# Ycf3 and a Three-Helix Minibinder: Replacement by Replacement

The target is the photosystem I assembly protein Ycf3 from Prosthecochloris.

Target sequence: MSKICRLLILLLALHQLPLHASSGDARQHLASAYDLHRQGKTREAITRYTQAIAEHTGCIEAYQMRGAASHKLGQFSKAIADYSKVIELGDKYFKAAGHFNRGTAYFDKGEYNRAIEDFTEAISLDKKMTSAYMHRAIARSRAGDKSGMLEDLEEASSRGDLEARALLQGNVR

Starting binder sequence: MSIREILEKLSDKNKEKAYEELKKRFEEKLKELEEFEGEISEEDISEYASLLNMLAPQGLFHNKEYKERVIKQAKKIL

Predicted starting complex, target first:
């Protein structure tokens, strides 16, 4: 009922619908930030996501998008902080997304055990996230956990991941 | 060549595959919402919102078709 309206109004406010609130509205800043991000103006987008957060400190979408923008610039610690806010504030699926994204930022930073923990939590929260098994397999490989890597390849293969299946078939002893 | 060495070469490819998985799930969820005439659960709303939010910075909304489909769903609710 009103839940779907809130979701769709928020998503449409990012792109099309006129906002009812003043020019300082978090939704207006978020929509502007998204357009800049899409144009490759990543640093300018971060400024606008920051403005959206300043207007509404619970703006999960802005934390996730600013995290992604920071991540793209190689600012892994800033990305991790923003994804941690998504985890703190989000429900089940936003928490799963936050954990997955933070896991990729920890991996890119070289903190493989923390990446493994985050991918594990993402899988626990969202069983449909098949790609998290492949990401965890790669992180486990980098961490020296061969048996855990193989378990994750088996799971990804059973879920239809063709690269995982090929790797396991080529690794038959 | 070790399986570790092969997996490390696939790291960037794996990020591309994660994006394609999310896009596929978004398309499937959007289709479900387009075909569903009953009351949509909070869990469905959360899943859809999370997928849309993760895809937005990667250019989903430059695709005019998806943008129009999302707007159409919003109008059906209002």
């Amino acid at each position: 009922m009103s839940k779907i309206c809130r979701l769709l109004i928020l998503l449409l406010a990012l792109h099309q619908l006129p906002l009812h609130a003043s020019s300082g509205d978090a939704r207006q800043h978020l929509a502007s930030a998204y357009d800049l991000h899409r144009q490759g103006k990543t640093r300018e987008a971060i400024t606008r996501y920051t403005q959206a957060i300043a207007e509404h400190t619970g703006c999960i979408e802005a934390y996730q998008m600013r995290g992604a923008a920071s991540h793209k610039l190689g600012q892994f610690s800033k990305a991790i902080a923003d994804y941690s806010k998504v985890i703190e504030l989000g429900d089940k699926y936003f928490k799963a997304a936050g954990h997955f994204n933070r896991g990729t930022a920890y991996f890119d930073k070289g903190e493989y055990n923390r990446a493994i923990e985050d991918f594990t939590e993402a899988i626990s929260l969202d069983k449909k996230m098949t790609s998290a098994y492949m990401h965890r397999a790669i992180a486990r490989s980098r961490a020296g956990d061969k048996s855990g890597m193989l378990e994750d390849l088996e799971e990804a293969s059973s879920r239809g991941d063709l690269e995982a299946r090929a790797l396991l078939q080529g690794n038959v002893r | 060549m070790s399986i570790r060495e092969i997996l490390e070469k696939l790291s960037d490819k794996n990020k591309e595959k994660a994006y394609e998985e999310l896009k596929k799930r978004f398309e499937e969820k959007l289709k479900e919402l387009e075909e569903f005439e009953g009351e949509i659960s909070e869990e469905d709303i959360s899943e859809y919102a999370s997928l849309l939010n993760m895809l937005a910075p990667q250019g989903l909304f430059h695709n005019k078709e998806y943008k129009e489909r999302v707007i159409k769903q919003a109008k059906k609710i209002l």

Every structure and every change in binding described here is computed by a model that scores predicted interfaces; nothing has been measured.

## A56I

What happens when Ala56, on the binder's second helix, becomes the larger, greasier isoleucine? The replacement is predicted to boost binding, so the parent sequence now carries Ile56. Ala56 touches the target's Tyr34 and also hydrogen-bonds to it through its own backbone. Ile56 keeps the touch, but the hydrogen bond is no longer seen. A likely reason for the gain is that isoleucine offers more nonpolar surface to the tyrosine ring.

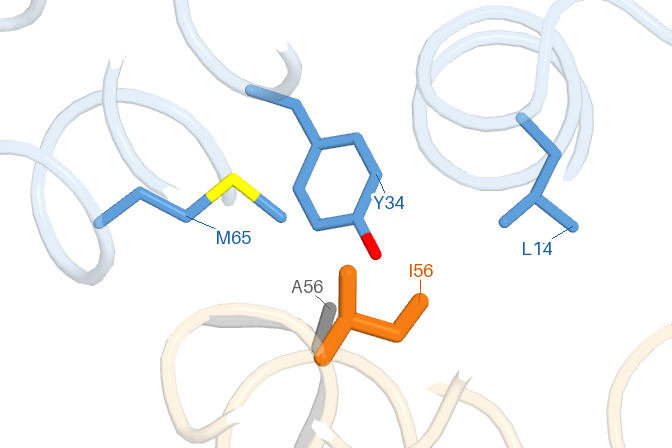
A56I in close-up, with the old side chain in gray, the new one in orange and the target's Leu14, Tyr34 and Met65 in blue. Throughout, dashed lines are the polar contacts of just the one model drawn; the text counts only contacts that most of the models share.

## A18E

Can the small Ala18, on helix 1, give way to a long, negatively charged glutamate? With this replacement the design ranks worse, and the parent sequence keeps Ala18. Both side chains rest against the target's Phe100. Elsewhere on helix 1, Lys13 loses its salt bridge with the target's Glu163, and Lys15 loses its own with Asp108. The new charge probably gains little from an aromatic neighbor, while two existing charge pairs disappear.

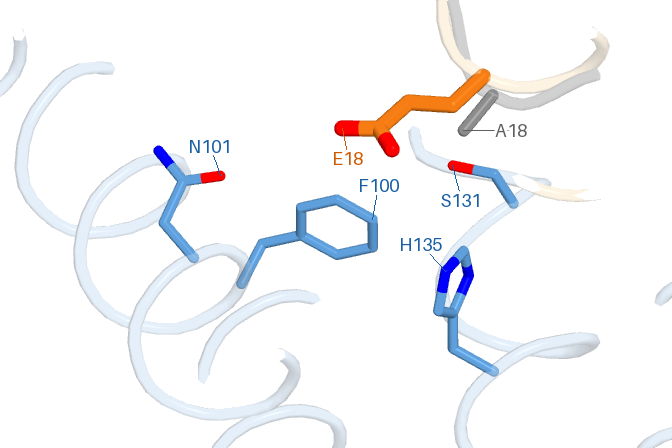
A18E near the target's Phe100, Asn101, Ser131 and His135.

## I6K

Ile6, on helix 1, lies against the target's Leu167. Would a lysine do there? The design is more likely to bind, by the model, and Lys6 joins the parent sequence. The lysine still touches Leu167, perhaps because its long carbon chain can do part of the work of a nonpolar side chain. Nearby contacts shift too: the binder's Ile3 gains Leu153 and Leu168 but gives up Met149, which Arg4 now meets.

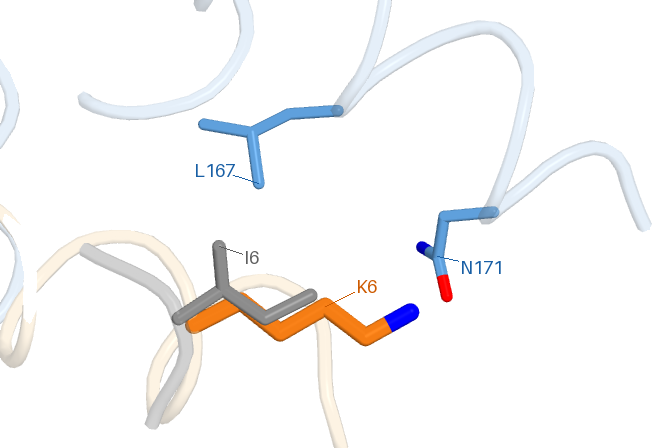
I6K near the target's Leu167 and Asn171.

## K15D

What if the positive Lys15, on helix 1, turns into a negative aspartate? The design holds level, by the model, and the parent sequence stays as it is. Lys15 forms a salt bridge with the target's Asp108; Asp15 cannot, since both would be negative, and it only grazes His135. Binder residue Asn14 also loses its contact with Met134. The level result suggests that the Asp108 salt bridge contributes little to the predicted binding.

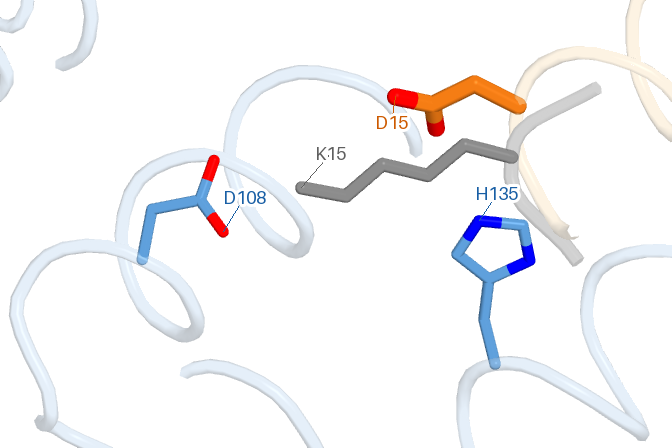
K15D near the target's Asp108 and His135.

## F61W

Does a bigger aromatic side chain help at Phe61, in a loop of the binder? Predicted binding stays about where it was, and Phe61 remains in the parent sequence. Phenylalanine rests on the target's Leu14, whereas tryptophan leaves it and makes only a faint contact with Arg38. Arg4, far along the binder's chain, loses Met149 as well. The contacts alone don't explain why these losses cost nothing.

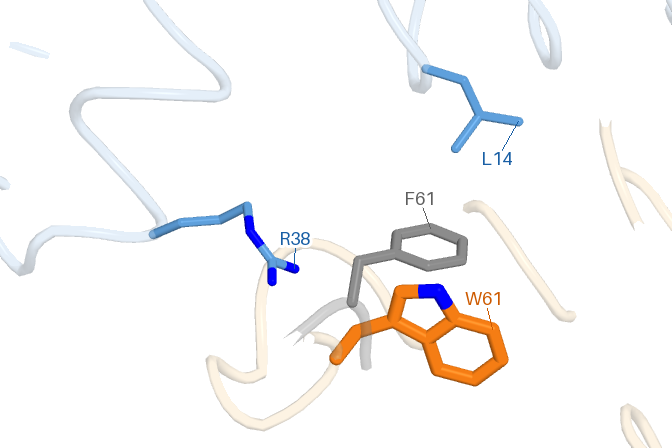
F61W near the target's Leu14 and Arg38.

## S50P

Ser50 sits within helix 2, facing the target's Tyr93 and Phe94. Can it become proline? This round ranks far worse, and the parent sequence keeps its serine. The Ser50 side chain hydrogen-bonds to the target's backbone at Tyr93 and touches both aromatic residues. With proline, the model finds no placement it trusts, so no new contacts can be read. Proline has no hydroxyl group to replace that hydrogen bond and is a poor fit inside a helix, which together may account for the drop.

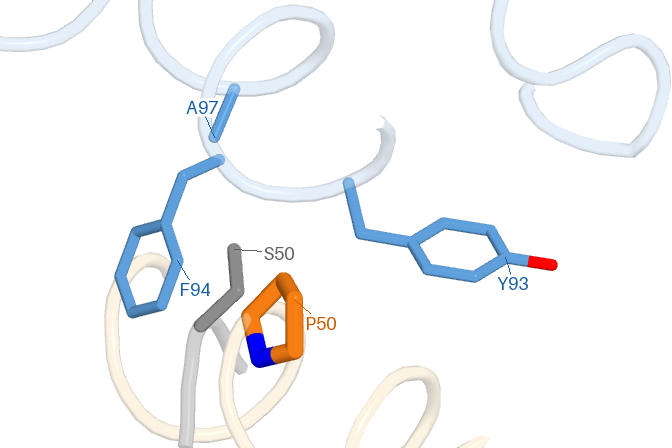
S50P near the target's Tyr93, Phe94 and Ala97.

## L78I

Leu78 is the binder's last residue. Does it matter if leucine becomes its close relative isoleucine? Hardly: the design is about as likely to bind, by the model, and Leu78 stays. Leu78 touches the target's Leu8, while Ile78 reaches Ile4, Leu7, Leu8 and Leu11. Arg4 again loses Met149. The two side chains are alike in size and greasiness, which fits the level result, though the extra contacts bring no visible benefit.

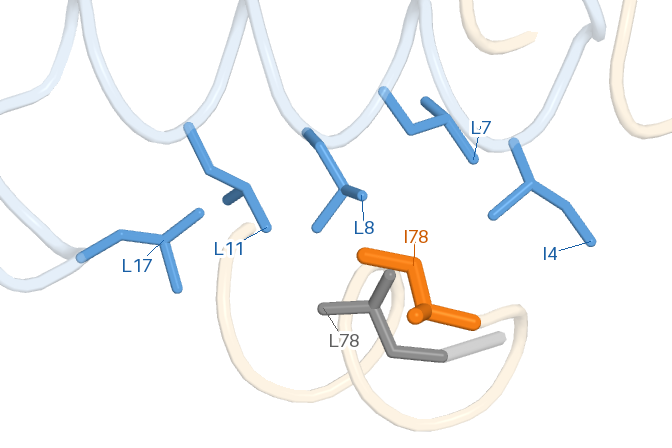
L78I near the target's Ile4, Leu7, Leu8, Leu11 and Leu17.

## L52Y + K67Q + I71D

Here three positions change at once: Leu52 on helix 2, and Lys67 and Ile71 on helix 3. Does the trio help? Together they leave predicted binding roughly unchanged, and none is carried forward. Tyr52 trades the target's Leu10 for Leu14. Lys67 and Ile71 both touch Leu14 and Gln16, but Gln67 and Asp71 keep only faint contacts, with His15 among them. Ile3 loses Leu168 and Phe61 loses Leu14. Effects may be canceling out, so no single replacement can be judged.

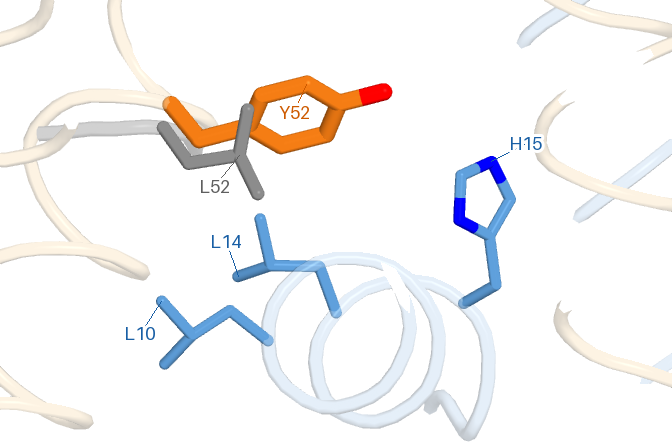
L52Y near the target's Leu10, Leu14 and His15.

## I3N + S46Y + S50V

What if helix 1 trades Ile3 for asparagine while helix 2 takes Tyr46 and Val50? The combination is predicted to diminish binding, and the parent sequence is unchanged. Ile3 nestles among the target's Leu153, Leu167, Leu168 and Asn171; Asn3 makes only weak contacts there. Tyr46 keeps the hydrogen bond to Asp91, adds one to that residue's backbone and meets Phe94, but loses Lys3. Val50 still touches Tyr93 and Phe94 without Ser50's hydrogen bond. Polar asparagine in a greasy spot and the missing hydrogen bond are both plausible causes, but the round cannot separate them.

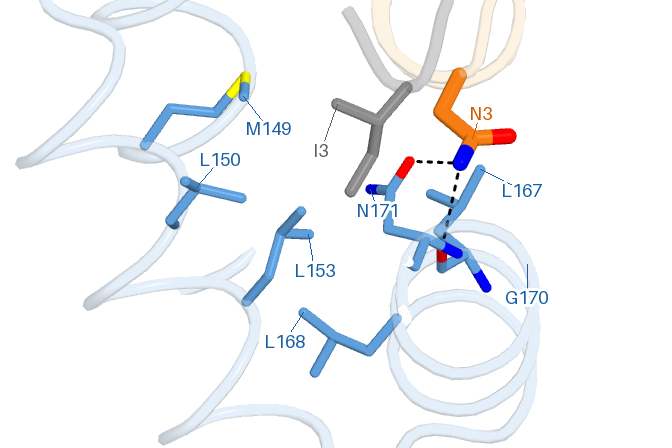
I3N near the target's Met149, Leu150, Leu153, Leu167, Leu168, Gly170 and Asn171.

## K15H + S50I + I56E

Can the binder take His15 on helix 1 along with Ile50 and Glu56 on helix 2? The trio ranks far worse, so the parent sequence stands. The model offers no reliable placement, leaving only the old contacts to consider: Lys15 with the target's Asp108, Ser50 with Tyr93 and Phe94, and Ile56 with Leu10 and Met65. Losing the serine's hydrogen bond and setting a negative charge beside nonpolar residues could both hurt, but the blame cannot be divided.

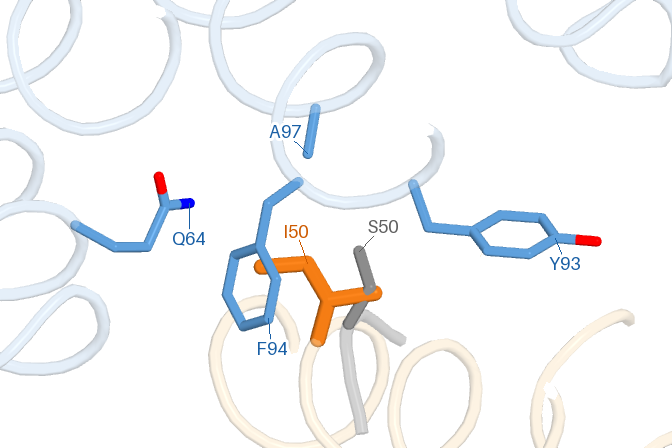
S50I near the target's Gln64, Tyr93, Phe94 and Ala97.

## P57E

Pro57, on helix 2, touches the target's His37 and Met65. Would glutamate serve better? The design is far less likely to bind, by the model, and Pro57 remains. Glu57 leaves both residues, touches Ala68 and hydrogen-bonds to Asn101. Leu52 gains Leu11 and Leu14, while Ile3 loses Leu168. The added hydrogen bond evidently doesn't pay its way; a long, charged side chain may simply suit this spot badly.

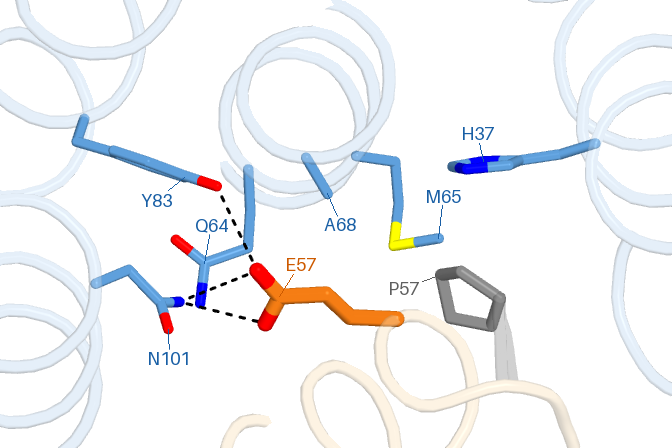
P57E near the target's His37, Gln64, Met65, Ala68, Tyr83 and Asn101.

## P57S

And if the same Pro57 becomes serine, which is small, polar and uncharged? This replacement is predicted to boost binding by a wide margin, and Ser57 enters the parent sequence. It keeps Met65, swaps His37 for Gln64, and is accompanied by a new hydrogen bond from Phe61's backbone to the target's Tyr34. Ile3 loses Leu168. Serine's small size and mild polarity probably suit a place bordered by both Gln64 and Met65.

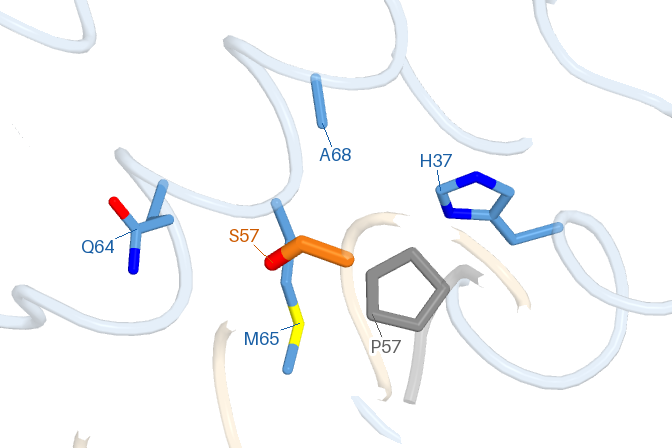
P57S near the target's His37, Gln64, Met65 and Ala68.

## K67Q + Q73L + L78Q

What do three replacements toward the binder's tail end do together, with Gln67 and Leu73 on helix 3 and Gln78 at the last position? The set ranks better, and all three join the parent sequence. Lys67 sits near the target's Arg38, another positive charge; neutral Gln67 removes that clash and brushes Leu14. Position 73 has no steady contact before or after. Leu78 touches Ile4 and Leu8, but Gln78 only skims Leu11. Elsewhere, Ala49 gains Arg6 and Ile71 gains Leu14, while Tyr48, Asn53 and Ile56 each lose a leucine. Relief of the like charges may help, but the share of each replacement is unknown.

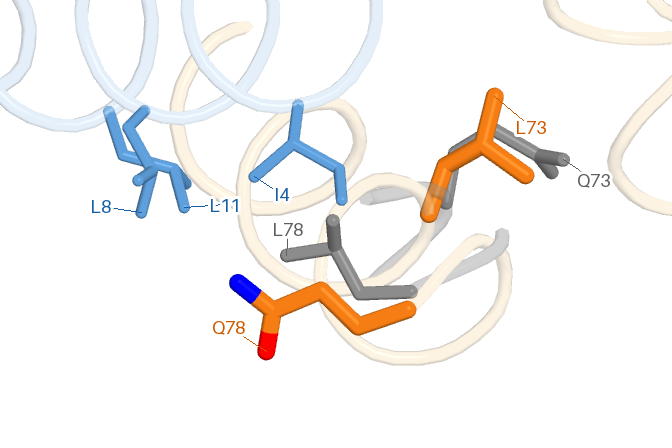
L78Q and Q73L near the target's Ile4, Leu8 and Leu11.

## N53R

Asn53, on helix 2, hydrogen-bonds to the target's Gln64 and touches Glu61 and Phe94. Can a positive arginine exploit that glutamate? The design ranks far worse, and Asn53 stays. Arg53 does form a salt bridge with Glu61 and still meets Phe94, but the Gln64 hydrogen bond goes and the whole binder shifts. Asn14 also loses its hydrogen bond to His135. Arginine's greater bulk may be what disturbs the fit, at a cost one salt bridge doesn't repay.

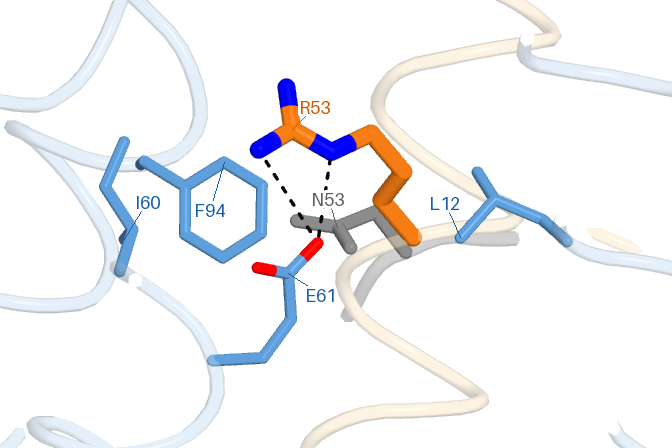
N53R near the target's Leu12, Ile60, Glu61 and Phe94, with the old binder laid onto the new pose.

## I56A

Does Ile56 still matter, now that its surroundings have changed? Returning it to alanine makes no clear difference to predicted binding, so the parent sequence keeps isoleucine. Both side chains touch the target's Tyr34 and Met65. With Ala56, Arg4 gains a hydrogen bond to Ser141 and Lys15 regains its salt bridge with Asp108. The shared contacts fit the level result.

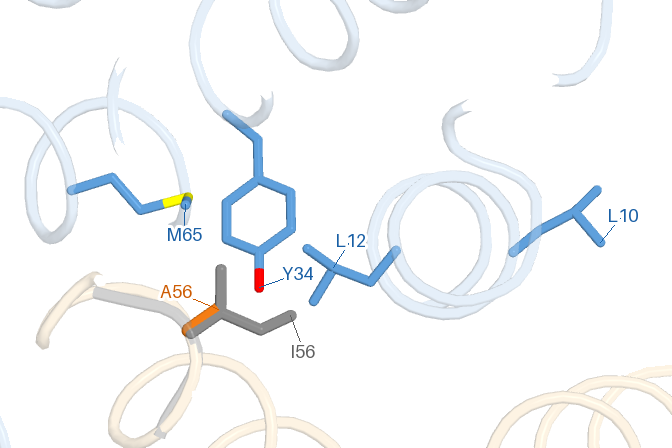
I56A near the target's Leu10, Leu12, Tyr34 and Met65.

## The Resulting Design

The best design overall carries A56I + I6K + P57S + K67Q + Q73L + L78Q, and it ranks far better than the starting sequence.

Final binder sequence: MSIREKLEKLSDKNKEKAYEELKKRFEEKLKELEEFEGEISEEDISEYASLLNMLISQGLFHNKEYQERVIKLAKKIQ

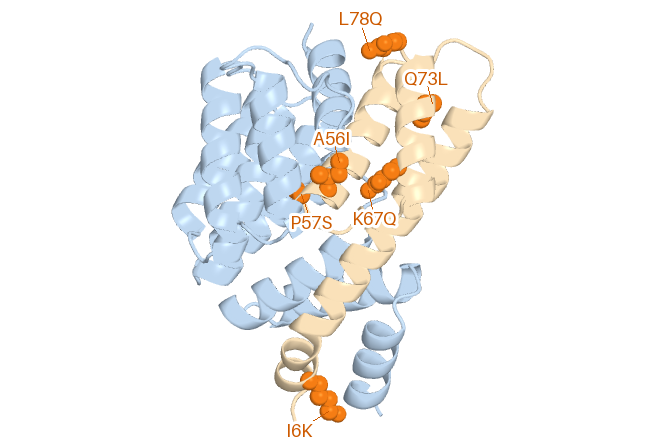
The whole final complex, with the target in pale blue, the binder in pale orange and the side chains that differ from the start as orange spheres.

## What This Target Wants from a Binder

The predictions favor a helix 2 that meets the target with small, well-matched side chains. Position 57 gives the clearest lesson: serine ranks far above proline, and glutamate far below it. At position 50, serine's hydrogen bond to the Tyr93 backbone looks worth keeping; proline alone does great harm, and valine and isoleucine appear only in combinations that rank worse. Asparagine suits position 53, where arginine gains a salt bridge yet loses overall. Position 56 accepts alanine or isoleucine, with isoleucine's early advantage no longer evident later; glutamate there is suspect, but untested alone.

On helix 1, the predictions favor a small side chain at 18 and lysine over isoleucine at 6. A nonpolar residue at 3 seems sensible beside Leu153 and Leu167, though asparagine was tried only in company. Lys15 looks dispensable. In the final model, Leu7 fills a nonpolar patch, while Lys13 and Lys17 pair with Glu163, Glu21 hydrogen-bonds to Thr130 and Ser131, and Arg25 pairs with Asp126. None of these is tested by replacement, so keeping them is the cautious choice.

Toward the tail, neutral glutamine at 67 avoids Arg38's like charge, but its benefit is not isolated. What to avoid, above all, is buying one new hydrogen bond or salt bridge with a bulky or charged side chain that upsets a close fit.